Engineer: The target is the carrier domain of malformin synthetase mlfA from Aspergillus vadensis: TPASELERTLLELWAATLALDAETIHGDDSFFELGGDSVSAMKLVATARDKFKLSLSVPQMFRYPTIRQLAAEFGGPA

The starting antibody Fv, numbered sequentially along each chain, is: VH: EVQLVQSGAEVKKPGSSVKVSCKASGGTSSNPASSWVRQAPGQGLEWMGGIIPFIDITNYAQKFQGRVTITADESTSTAYMELSSLRSEDTAVYYCARGFDNILAGIASWGQGTLVTVSS VL: NFMLTQPHSVSESPGKTVTISCTRSSGRISRFLLYWYQQRPGSAPTTVIYRGNNRPSGVPDRFSGSIDSSSNSASLTISGLKTEDEADYYCQSYDSLANIIVFGGGTKLTVL

Analyst: All structures and binding effects here are computed predictions, not measurements.

Engineer: Round 1 is light-chain F32K/N99Q. F32 rests against target L34 and G35, and N99 grazes target F62. Would this mature affinity?

Analyst: No, predicted affinity erodes sharply. No reliable binding pose emerges, so contacts cannot explain the loss.

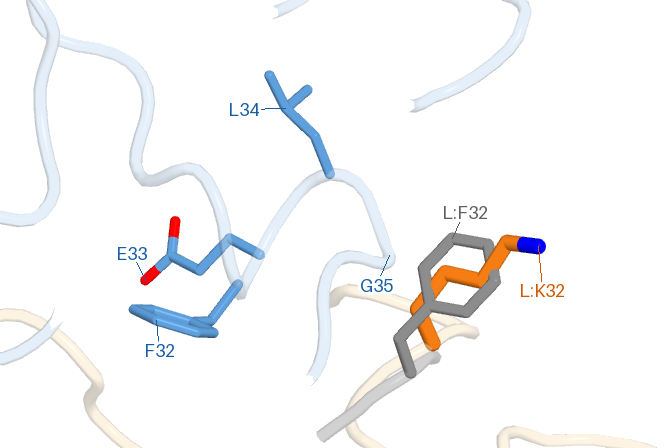
Light-chain F32K, old side chain gray and new orange, with target F32, E33, L34 and G35 in blue. In every panel, a dashed line is a polar contact in that particular model; a bond that most other predictions lack is treated as absent in the text.

Engineer: Round 2 combines heavy-chain I52M/I57F with light-chain N99Y. Both isoleucines, in CDR-H2, lie against target F62, which N99 in CDR-L3 only brushes. Is binding better or worse than the parent's?

Analyst: Better, as predicted, and this becomes the parent. Y99 hydrogen-bonds to the backbone of target F62 and R63, while M52 and F57 make no lasting contact. Heavy-chain I55 gains a backbone hydrogen bond to target R63, and heavy-chain I103 reaches target F32. The added bonds may help, but no change is isolated.

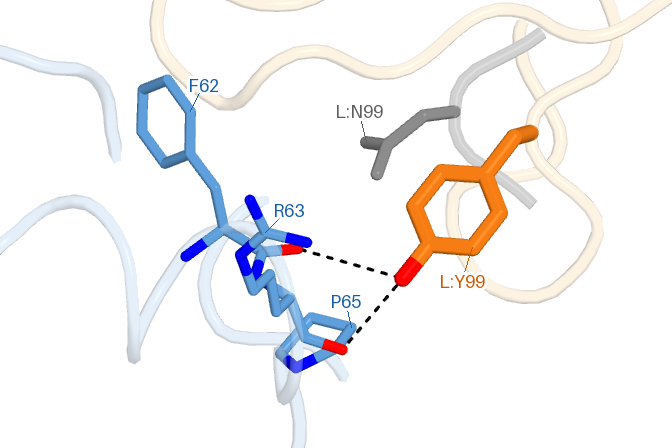
Light-chain N99Y with target F62, R63 and P65.

Engineer: Round 3 is heavy-chain F54L/I55V with light-chain F32K. On the target, F54 contacts V58 and P59; I55 contacts P59, F62 and R63; and light-chain F32 covers L34 and G35. What happens to affinity?

Analyst: Computed affinity falls steeply, with no dependable pose. The smaller heavy-chain residues may underfill this largely hydrophobic patch.

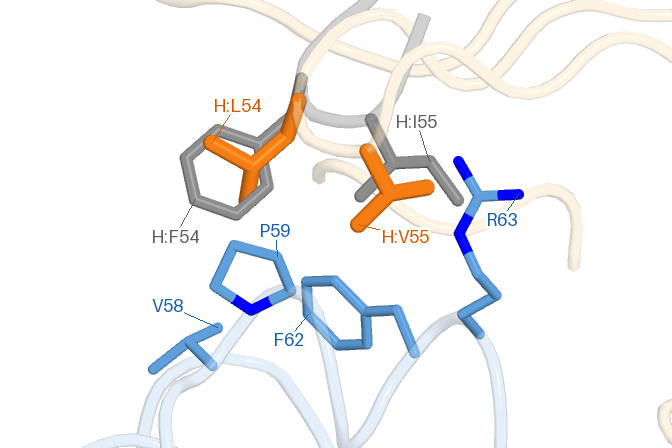
Heavy-chain F54L/I55V with target V58, P59, F62 and R63.

Engineer: Round 4 pairs heavy-chain D101T with light-chain S30H. The aspartate skims target D37 and S38; the serine touches target E33 and hydrogen-bonds to its backbone. Is this affinity-maturing?

Analyst: No, predicted binding is far weaker and the pose uncertain. Histidine may be too bulky for the serine's place.

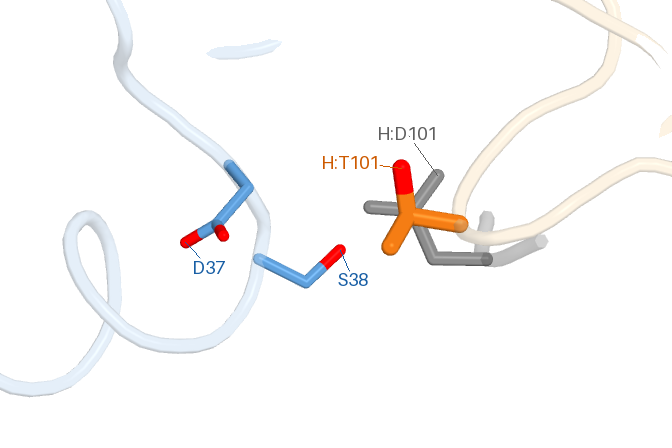
Heavy-chain D101T, laid onto the parent's pose, with target D37 and S38.

Engineer: Round 5 is heavy-chain F54D/I103P with light-chain F32S. F54 meets target V58 and P59, I103 meets target F32 and F62, and light-chain F32 covers target L34 and G35. Better or worse?

Analyst: Far worse in the prediction. S32 hydrogen-bonds to the target backbone at F32 and G36, but D54 disengages and P103 keeps only target F62. Heavy-chain M52 and F57 gain contacts, while heavy-chain I55 and light-chain S30 lose their hydrogen bonds. The gains probably cannot repay the lost bonds and hydrophobic packing.

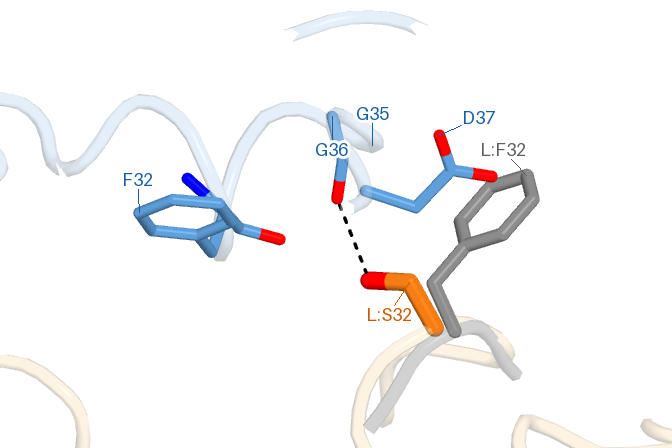
Light-chain F32S, with the parent laid onto the new pose, near target F32, G35, G36 and D37.

Engineer: Round 6 is light-chain F32L/R51Y/L97Y. F32 covers target L34 and G35, R51 hydrogen-bonds to that glycine's backbone, and L97 grazes target P65, T66 and Q69. What does this do to affinity?

Analyst: It greatly lowers predicted affinity. Losing the arginine's bond could contribute, but there is no trustworthy pose to inspect.

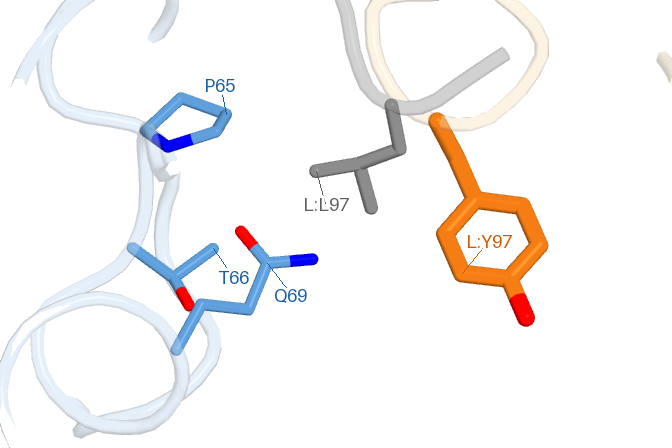
Light-chain L97Y, laid onto the parent's pose, with target P65, T66 and Q69.

Engineer: Round 7 is heavy-chain F54I/I55L with light-chain F32Y. The heavy-chain pair spans target V58, P59, F62 and R63; the light-chain ring covers target L34 and G35. Does affinity mature?

Analyst: No, modelled affinity drops sharply. Y32 keeps the ring's contacts, I54 trades target V58 and P59 for F62, and L55 stops packing against target R63 but retains the backbone bond. Side-chain shape seems to matter beyond hydrophobicity.

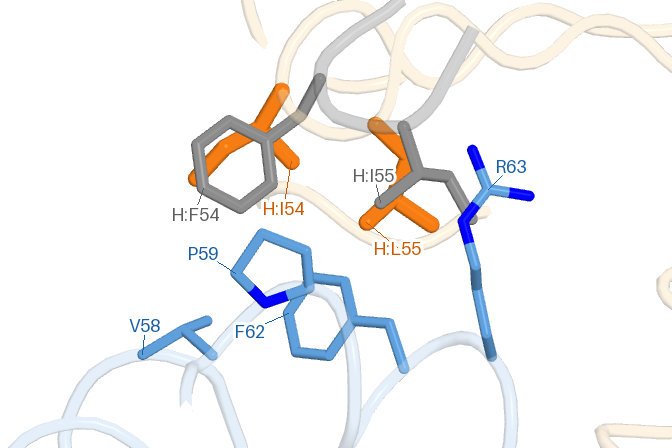
Heavy-chain F54I/I55L with target V58, P59, F62 and R63.

Engineer: Round 8 pairs heavy-chain N102R with light-chain Y99F. N102, in CDR-H3, touches target F62, and Y99 hydrogen-bonds to the backbone of target F62 and R63. Is binding better or worse?

Analyst: Predicted binding is better, making this the parent. R102 lies against target S38 and F62, and F99 against target R63. Arginine's longer reach may add useful packing, and the tyrosine hydroxyl appears dispensable in this combination.

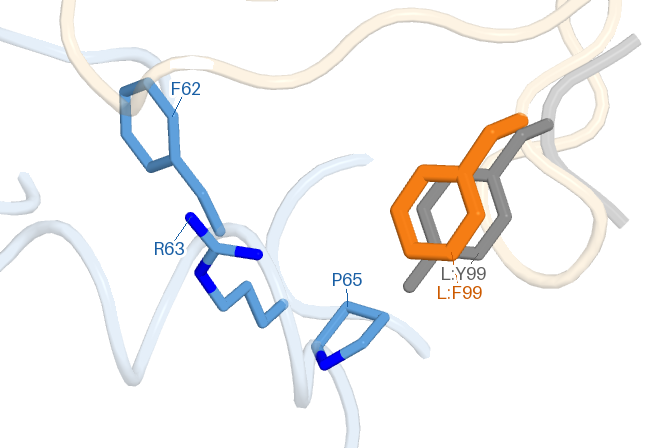
Light-chain Y99F with target F62, R63 and P65.

Engineer: Round 9 is heavy-chain I55L/R102H with light-chain F32K. I55 contacts target P59, F62 and R63; R102 contacts target S38 and F62; light-chain F32 covers target L34 and G35. How does affinity respond?

Analyst: It is predicted to fall a long way. L55 loses packing against target R63, and H102 loses target S38. K32 leaves target L34 and bonds to the G35 backbone, while light-chain R51 loses its bond there. Target E33 gains a salt bridge with light-chain R24 but sits near the like-charged light-chain D95. Thinner packing and repulsion may both contribute.

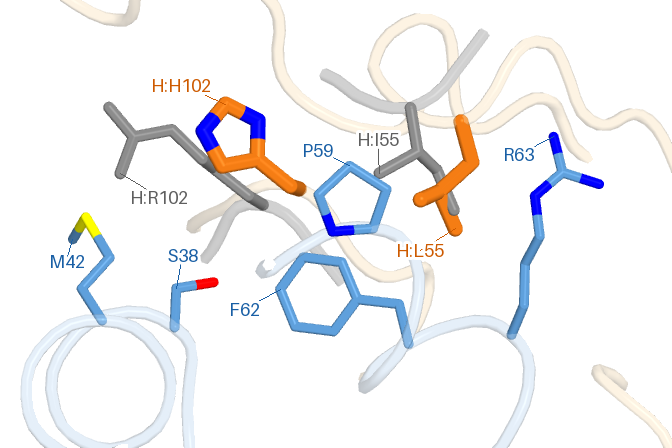
Heavy-chain I55L/R102H with target S38, M42, P59, F62 and R63.

Engineer: Round 10 is heavy-chain I55M with light-chain F99D. Both old residues lean on target R63, and I55 also touches target P59 and F62. Would you call this affinity-maturing?

Analyst: No, computed affinity erodes badly. Both new residues touch target F62 but neither holds R63, and heavy-chain R102 loses target F62. Aspartate probably suits that aromatic neighbor poorly.

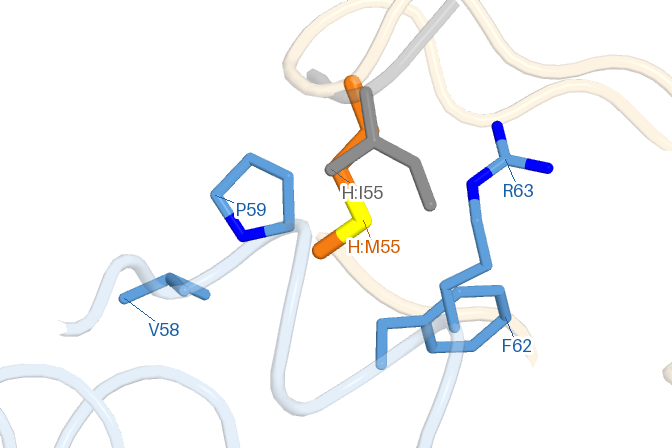
Heavy-chain I55M with target V58, P59, F62 and R63.

Engineer: Round 11 is light-chain L33K/S96R/F99I. L33 sits against target F32 and E33, S96 hydrogen-bonds to target S30, and F99 contacts target R63. Better or worse than the parent?

Analyst: Much worse, by prediction, with no convincing pose. Long, charged side chains may fit poorly where leucine and serine sat.

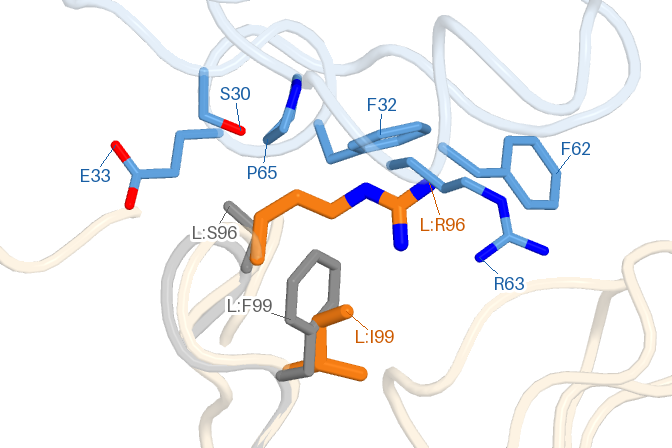
Light-chain S96R/F99I, laid onto the parent's pose, with target S30, F32, E33, F62, R63 and P65.

Engineer: Round 12 joins heavy-chain I103V to light-chain F32Q/S96D. The isoleucine touches target F32 and F62, the phenylalanine covers target L34 and G35, and the serine bonds to target S30. What happens to affinity?

Analyst: Expected affinity drops steeply. Reduced hydrophobic surface is a plausible cause, though the pose is unresolved.

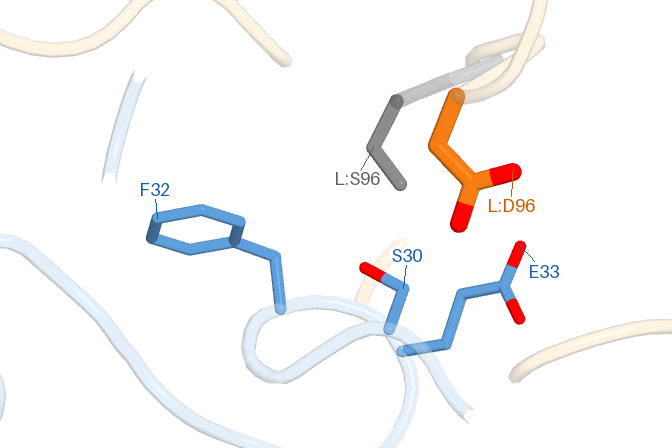
Light-chain S96D, laid onto the parent's pose, with target S30, F32 and E33.

Engineer: Round 13 pairs heavy-chain I55L with light-chain R51V. I55 contacts target P59, F62 and R63, and R51 bonds to the target G35 backbone. Does this mature affinity?

Analyst: No, the predicted loss is large. L55 gives up packing against target R63, and V51, unable to form a side-chain hydrogen bond, disengages. These losses apparently outweigh a new salt bridge between light-chain R28 and target D29.

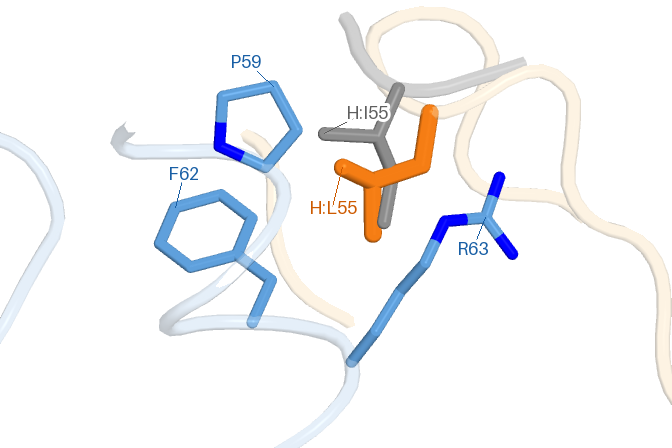
Heavy-chain I55L with target P59, F62 and R63.

Engineer: Round 14 is heavy-chain I55Y/I103Q with light-chain S96G. Together the isoleucines contact target F32, P59, F62 and R63, and S96 bonds to target S30. Is binding better or worse?

Analyst: Modelled binding is far worse, without a credible pose. Added bulk and polarity around target F62 may disrupt the fit.

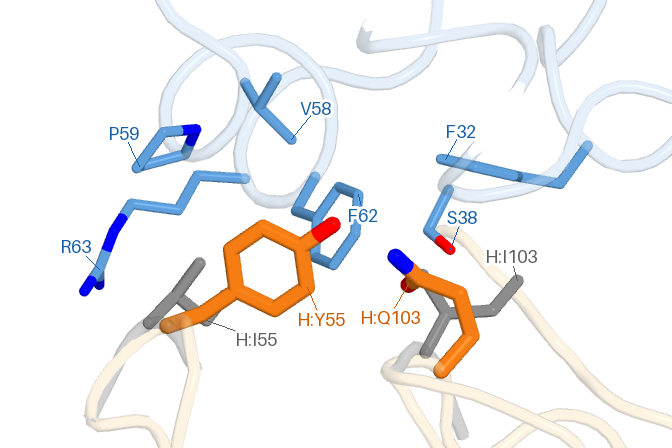
Heavy-chain I55Y/I103Q, laid onto the parent's pose, with target F32, S38, V58, P59, F62 and R63.

Engineer: Round 15 is heavy-chain D101Q with light-chain F32Q. In this parent, D101 hydrogen-bonds to target S38's side chain and backbone, close to the like-charged target D37. The phenylalanine covers target L34 and G35. What does this do to affinity?

Analyst: It lowers predicted affinity severely and leaves the pose uncertain. Any relief from repulsion may be outweighed by losing the aspartate's bonds or the ring's packing.

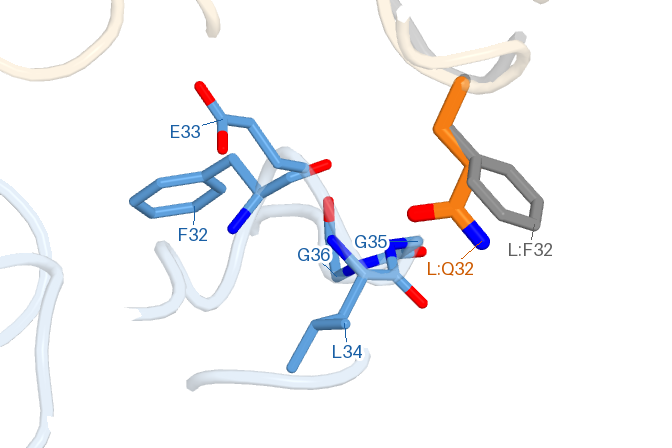
Light-chain F32Q, laid onto the parent's pose, with target F32 through G36.

Engineer: Round 16 is heavy-chain I55L/I103M. I55 meets target P59, F62 and R63, and I103 meets target F32 and F62. Is this affinity-maturing?

Analyst: No, computed affinity is much lower. Both positions keep their partners and light-chain R28 gains a salt bridge to target D29, so the contacts do not explain it.

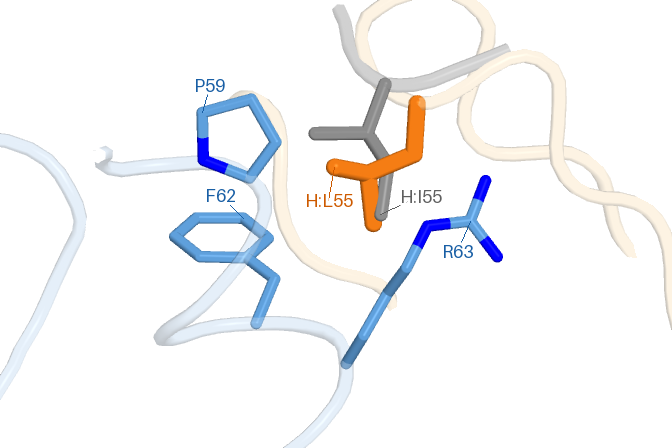
Heavy-chain I55L with target P59, F62 and R63.

Engineer: Round 17 combines heavy-chain I55L with light-chain F32P/F99N. I55 contacts target P59, F62 and R63, and the phenylalanines rest on target L34, G35 and R63. Better or worse?

Analyst: Far worse, the prediction says. P32 keeps the contacts, but L55 loses target R63 and N99 shifts to target F62. Heavy-chain R102 leaves target F62, and light-chain R51 loses its bond. That loosening likely outweighs new contacts from light-chain R28 and L97 to target D29 and P65, respectively.

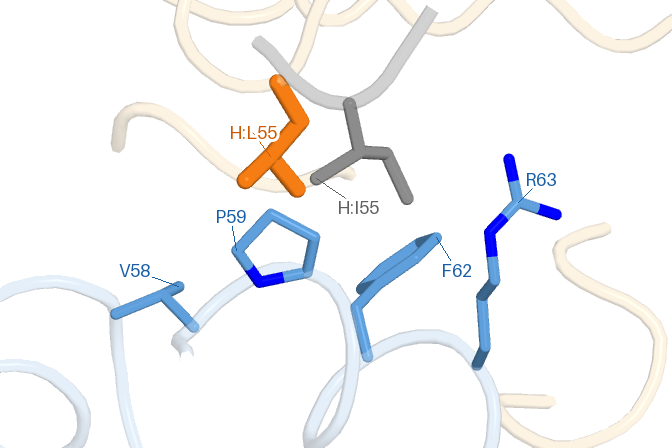
Heavy-chain I55L with target V58, P59, F62 and R63.

Engineer: Round 18 is heavy-chain F54L/I55L with light-chain L97V. F54 now touches target V58 and F62; I55 contacts target P59, F62 and R63; L97 skims target P65, T66 and Q69. What happens to affinity?

Analyst: Predicted affinity falls. V97 still only skims the surface, while L54 loses target V58, and L55 loses both packing and bond to target R63. The heavy-chain losses seem the likelier cause.

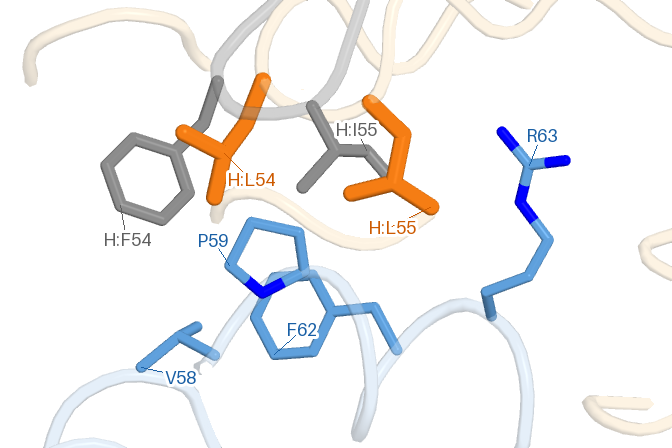
Heavy-chain F54L/I55L with target V58, P59, F62 and R63.

Engineer: Which design is best overall?

Analyst: The round 8 design, carrying heavy-chain I52M/I57F/N102R and light-chain N99F. It is predicted to bind far better than the start, with moderate confidence in its interface. Its sequence is: VH: EVQLVQSGAEVKKPGSSVKVSCKASGGTSSNPASSWVRQAPGQGLEWMGGIMPFIDFTNYAQKFQGRVTITADESTSTAYMELSSLRSEDTAVYYCARGFDRILAGIASWGQGTLVTVSS VL: NFMLTQPHSVSESPGKTVTISCTRSSGRISRFLLYWYQQRPGSAPTTVIYRGNNRPSGVPDRFSGSIDSSSNSASLTISGLKTEDEADYYCQSYDSLAFIIVFGGGTKLTVL

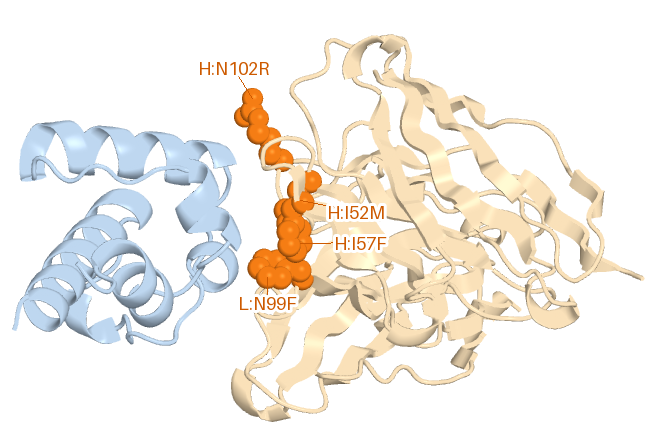
The final complex, target pale blue and binder pale orange, with side chains that differ from the start as orange spheres.

Engineer: What does this target want from a binder?

Analyst: The predictions favor closely fitted, mostly hydrophobic packing around target F62, extending to target F32, V58, P59 and R63. Heavy-chain F54 supplies an aromatic ring, heavy-chain I55 and I103 supply beta-branched side chains, and heavy-chain R102 reaches across to target S38. Both improvements have an aromatic at light-chain position 99.

Around that core, they favor hydrophobic light-chain F32 and L33 against the target stretch from F32 to G35. They also favor keeping the hydrogen bonds from light-chain S30, R51 and S96 to target E33, G35 and S30, respectively, and from heavy-chain D101 to target S38.

They disfavor trading packing for polar or charged groups, and extra salt bridges rescue no variant. Every round replacing heavy-chain F54, I55 or I103, or light-chain F32, loses predicted affinity, even with conservative substitutes. Since changes always come in groups, each position's own share remains an inference.